# Shaping a nanobody against an NlpC/P60 domain

The target was an NlpC/P60 domain-containing protein from an unclassified Desulfotomaculum: MQYKTGTNVDSIADLKKGDLVFFATDAPKPDITHVGIYIGAGRFIHAANKKEGTIISKLEEPKYLSAFRGGRRFL

The starting binder was a 125-residue nanobody: QVQLVESGGGLVQAGGSLRLACIASGRTSSLGLMAWFRQAPGKEREFVAAIILSIDETYYGESVKGRFTISRDNAKNTVYLQMNRLKPEDTAVYFCAAFDLEEGSLADPDTYDFWGQGTQVTVSS

In silico complex, binder last:
């Protein structure tokens, strides 16, 4: 049985496919407001909003880069 | 260049099941996402299901969630659509689509670079 929540990934450079990626999009509030799944090549998939639905985006876009707060890896 | 070929379509009674297959060939190593869309006569293409090939995450349109299952066979470059509890409104041409890991909405047909020719599914009452 797995009792841990996973392993933290502190840097975008250390992300692997399948890692969760977390964002705080209501700066300066620190609360995590958005989550996605890293799919490689600097891309992640996430439920953006009602209008756009599920989309693939780049982590290097300023809005995501500035909001990035880490990742989590589950085995 | 990637080629996609659908199979498994046909005529089925309401309540029945069909399994579609999409075989990808060509330069498939860069593909990140494969999906199914459908188009009924006189309507726009509608998103059905998608699978992210690197992580096996799946996504479904609301009208098929719980009835259809997308899956894949890595060894054969094949993606399947298992369609259960079929209804007359599921009647359409079903298209396989594929996409490199670029930006885009999963439900937007313009996201996808490669398309199959389509396979007809007809659900009779």

Numbering is sequential along each chain, not by an antibody scheme. All structures were modeled, so every binding effect below is a prediction rather than a measurement.

The site centered on target strands bearing I37, I39, I45, T54 and I56, flanked by the charged K17, R43, E52, K58 and E61. The nanobody's CDR2 lay against the K17 and I37 side, while CDR3 made backbone hydrogen bonds with target R43, T54 and I56. Each design was compared with its parent, the best sequence up to that point.

## 1. S54F, E57V and E103D

Predicted affinity decreased, and the parent was kept. Binder S54 had rested against target K17, E57 against I37, and E103 against S57 and K58, near the like-charged E61. The variant could not be placed reliably, so the loss could not be traced to one substitution.

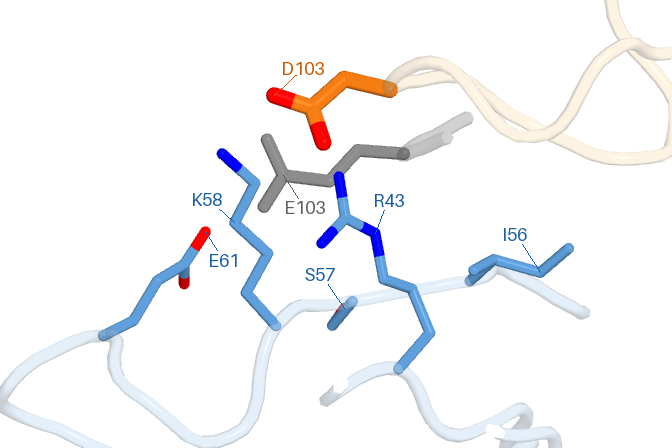
E103D, overlaid on the parent's pose near target R43, I56, S57, K58 and E61, with the old side chain gray, the new one orange and target residues blue. Dashes in these pictures mark polar contacts in a single prediction; the text counts only contacts that most of the models share.

## 2. Y59T

Predicted binding was weaker, and Y59 stayed. This CDR2 tyrosine had covered target I45 and T54. The variant's position was uncertain, but threonine was probably too short to replace the ring.

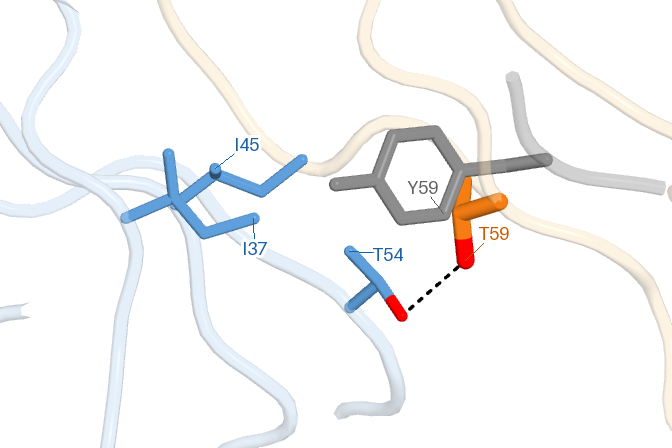
Y59T with target I37, I45 and T54.

## 3. I52P, F99V and G104I

This combination was predicted to be severely damaging and was discarded. Binder I52 had packed against target I39 and I45, F99 had grazed I56, and G104 had paired with the I56 backbone. Proline could have distorted CDR2, or isoleucine crowded that pairing, but no dependable model emerged to distinguish the possibilities.

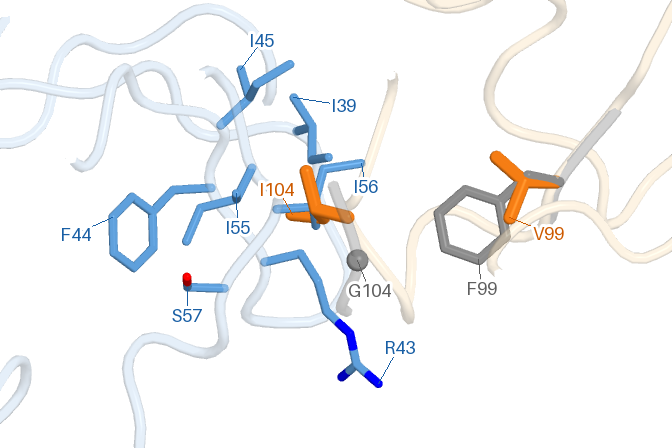
G104I and F99V, overlaid on the parent's pose near target I39, I45 and I56.

## 4. I55L, Y59L and L101F

Predicted affinity fell sharply, leaving the parent in place. Binder I55 had contacted target K17 and I37, Y59 had covered I45 and T54, and L101 had met I39 while hydrogen-bonding to R43 through the backbone. All three positions stayed hydrophobic, which suggested that shape mattered too, although the variant's binding mode was unresolved.

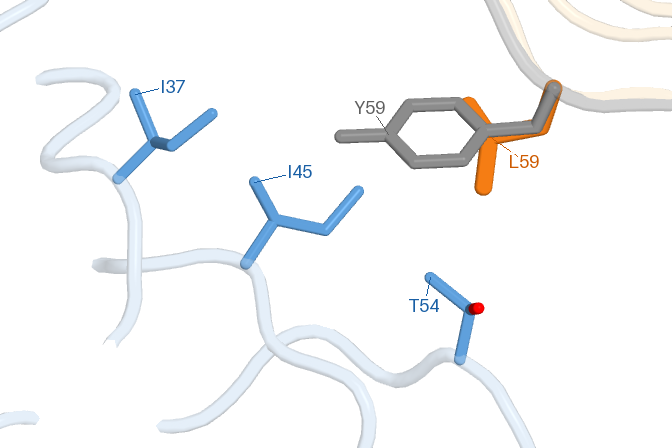
Y59L, overlaid on the parent's pose near target I37, I45 and T54.

## 5. L33Y and G104R

The pair was predicted to destabilize the complex greatly and was dropped. Binder L33, in CDR1, had only brushed target I56, the backbone partner of G104. Either larger residue might have crowded this spot, but the modeling settled on no clear arrangement.

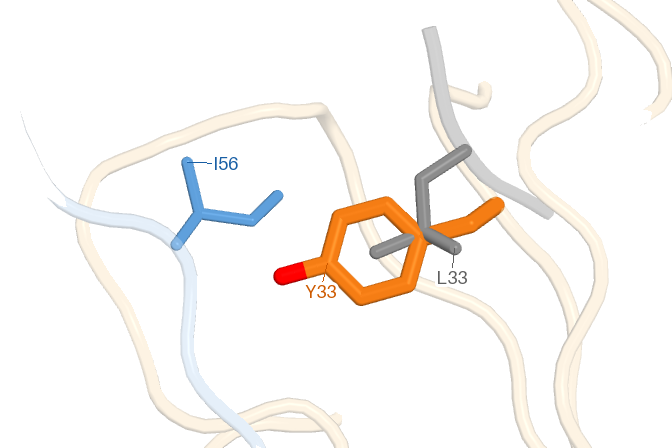
L33Y with target I56.

## 6. I52N

Predicted affinity decreased, so I52 remained. The variant docked ambiguously, but a polar amide was plausibly a poor replacement for a side chain lying against target I39 and I45, neither of which offers a side-chain hydrogen bond.

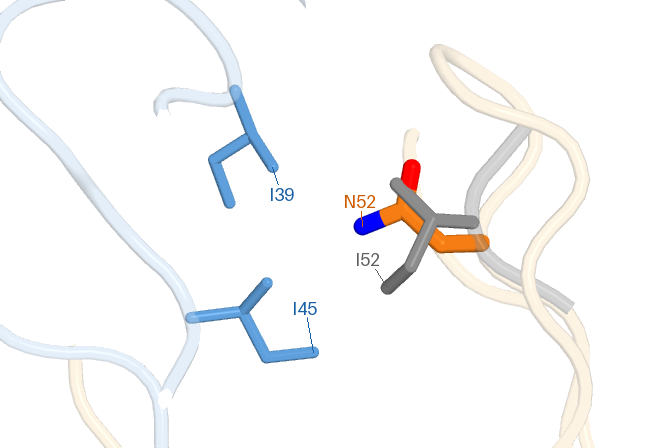
I52N with target I39 and I45.

## 7. L106I

This substitution was predicted to be advantageous and gave a new parent. Like leucine, the CDR3 isoleucine packed against target T54 and I56 and paired with the T54 backbone, though it lost the contact with I45. The contacts did not explain the gain; a β-branched residue may simply have suited the strand-like backbone.

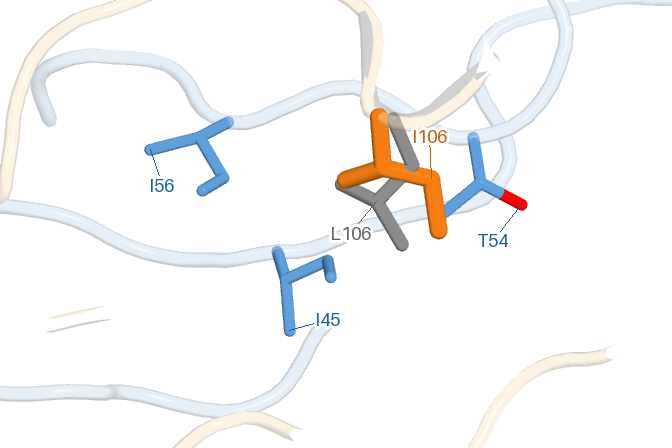
L106I with target I45, T54 and I56.

## 8. I52V, L101Y and S105A

Predicted affinity rose, and all three were carried forward. Binder Y101 retained leucine's contact with target I39 and the backbone bond to R43, while adding packing against R43 and a hydrogen bond to the I39 backbone. V52 kept I39 but gave up I45. A105 only skimmed the target, as S105 had in this parent, and binder F99 settled against I56. Tyrosine's ring and hydroxyl offered an attractive explanation, but no substitution was tested alone.

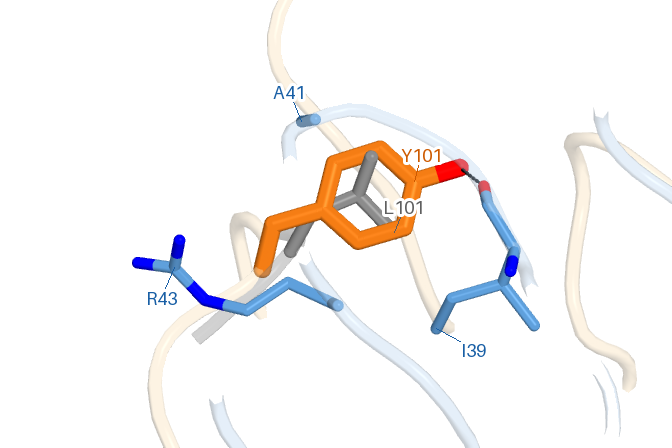
L101Y with target I39, A41 and R43.

## 9. I55T

Predicted binding weakened, and isoleucine was retained. Binder I55 had reached target K17, I37 and I39, whereas threonine missed I37. The smaller, more polar side chain probably covered this hydrophobic patch less well.

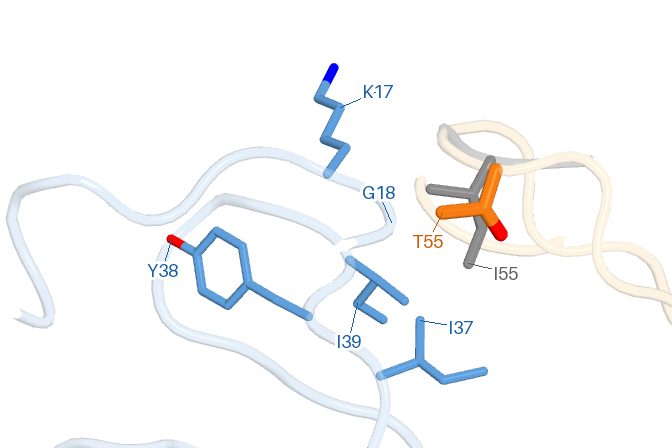
I55T with target K17, I37 and I39.

## 10. F99R

Predicted affinity dropped steeply, and the parent stood. Binder F99, in CDR3, had lain against target I56, and the variant had no trustworthy placement. In this parent, a flexible, charged side chain apparently could not stand in for the ring.

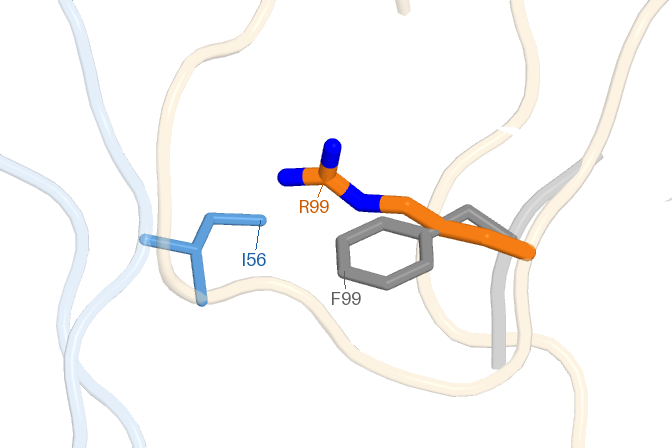
F99R, overlaid on the parent's pose near target I56.

## 11. E57A

The substitution was predicted to be tolerated, with essentially unchanged affinity, and was not adopted. Alanine lost the glutamate's contact with target I37, and binder Y101 stopped packing against R43. Neither contact seemed essential here.

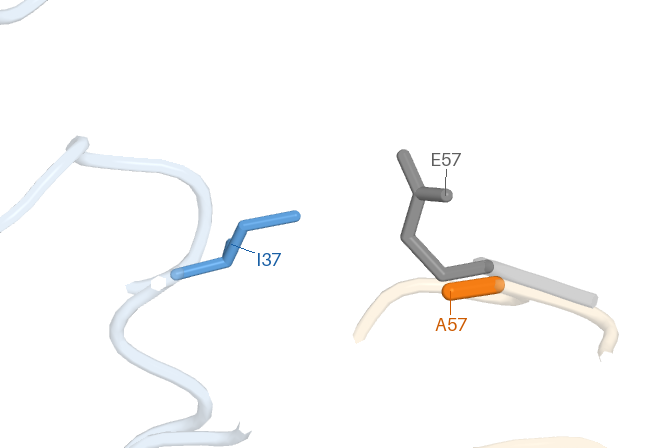
E57A with target I37.

## 12. G32S and F99R

Predicted affinity increased, and this design became the parent. Binder S32, in CDR1, lightly touched target I56 where glycine had made no lasting contact, and R99 touched it less than phenylalanine had. Elsewhere, binder Y101 gained packing against target G40, and I106 regained I45.

F99R alone had been strongly unfavorable in the same parent, so G32S changed the outcome, perhaps by adjusting how the loops sat together. Serine was never tested alone, leaving open whether arginine contributed anything.

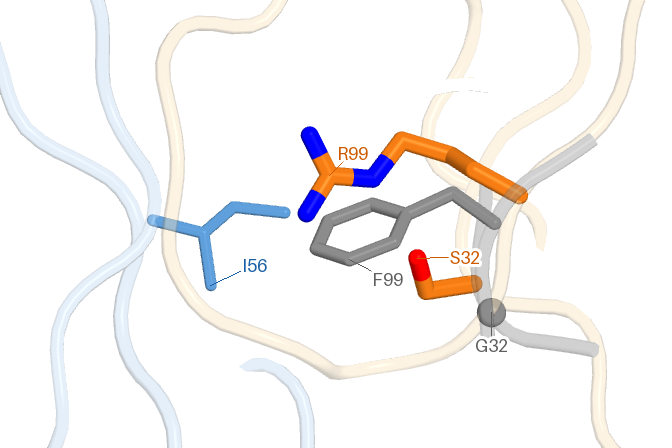
F99R and G32S with target I56.

## 13. L33V

Predicted binding was much weaker, so L33 stayed. By now the leucine packed against target I56, which the shorter valine scarcely reached, and binder E103 also lost its contact with target S57. Leucine may have been both covering I56 and supporting CDR3.

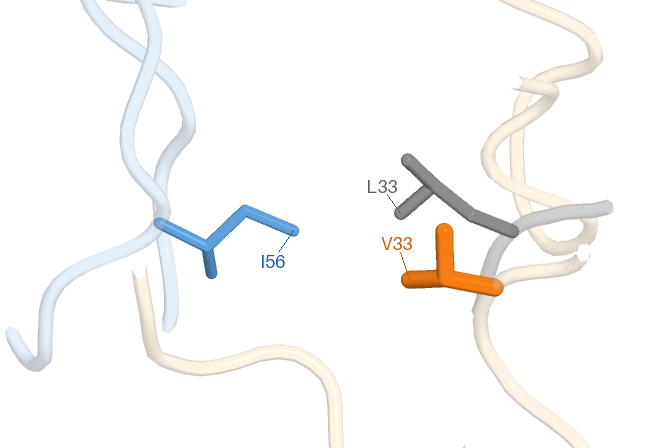
L33V with target I56.

## 14. Y59I

Predicted affinity fell markedly, and the design was set aside. The ring over target I45 and T54 was gone, and the binding mode became uncertain. Taken with Y59T and the design containing Y59L, this suggested that the position needed tyrosine's reach or flat face, beyond hydrophobicity alone.

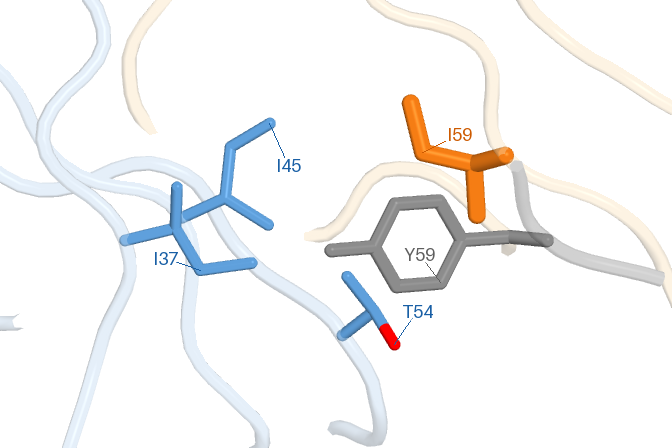
Y59I with target I37, I45 and T54.

## 15. S54G

This change was predicted to stabilize the complex and was carried forward. Binder S54 had been hydrogen-bonding to the target I39 backbone, whereas glycine made no persistent contact. Binder I55 also lost target I37 and I39, but Y101 gained a hydrogen bond to K17. Glycine may have let CDR2 relax and made room for that bond, although the contacts alone did not account for the net gain.

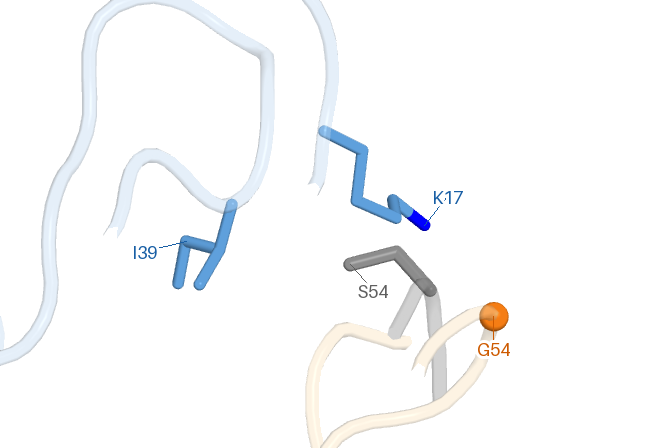
S54G with target K17 and I39.

## 16. I106Q

The substitution was predicted to be highly damaging and was rejected. Binder I106 had nestled among target I45, T54 and I56 while pairing with the T54 backbone. No reliable complex was obtained, but burying an amide in this largely nonpolar patch was probably costly.

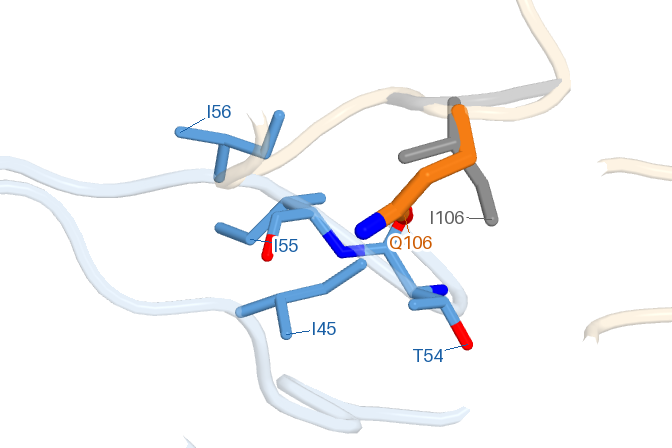
I106Q, overlaid on the parent's pose near target I45, T54, I55 and I56.

## The best design

Design 15 was the best overall, carrying G32S, I52V, S54G, F99R, L101Y, S105A and L106I. Its interface was modeled with confidence, and its predicted binding was far stronger than the starting nanobody's.

Its sequence was: QVQLVESGGGLVQAGGSLRLACIASGRTSSLSLMAWFRQAPGKEREFVAAIVLGIDETYYGESVKGRFTISRDNAKNTVYLQMNRLKPEDTAVYFCAARDYEEGAIADPDTYDFWGQGTQVTVSS

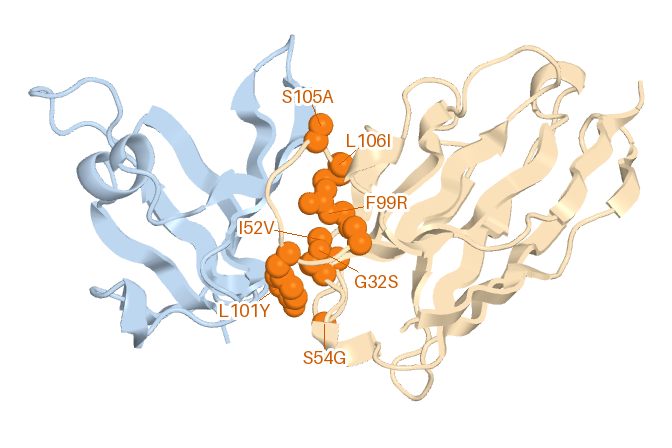
The final complex, with the target pale blue, the binder pale orange and side chains that differ from the start as orange spheres.

## What this target wants from a binder

The predictions favored a CDR3 paired with the target's backbone, through binder G104 to target I56 and binder I106 to target T54, with hydrophobic cover around it. That meant isoleucine at binder position 106, tyrosine at 59 over target I45 and T54, and leucine at 33 near I56.

Across the site, the favored binder had a small aliphatic residue at 52 against target I39, isoleucine at 55 beside K17, and glycine at 54. Its Y101, introduced with other changes, spanned target I39, G40, A41 and R43 and hydrogen-bonded to K17. Binder E57 appeared dispensable, while R99 was favorable only in the company of S32.

The predictions argued against polar substitutions at binder positions 52, 55 and 106, and against shortening L33 or Y59. Bulky replacements for G104 also looked risky, although they were only tested in combination.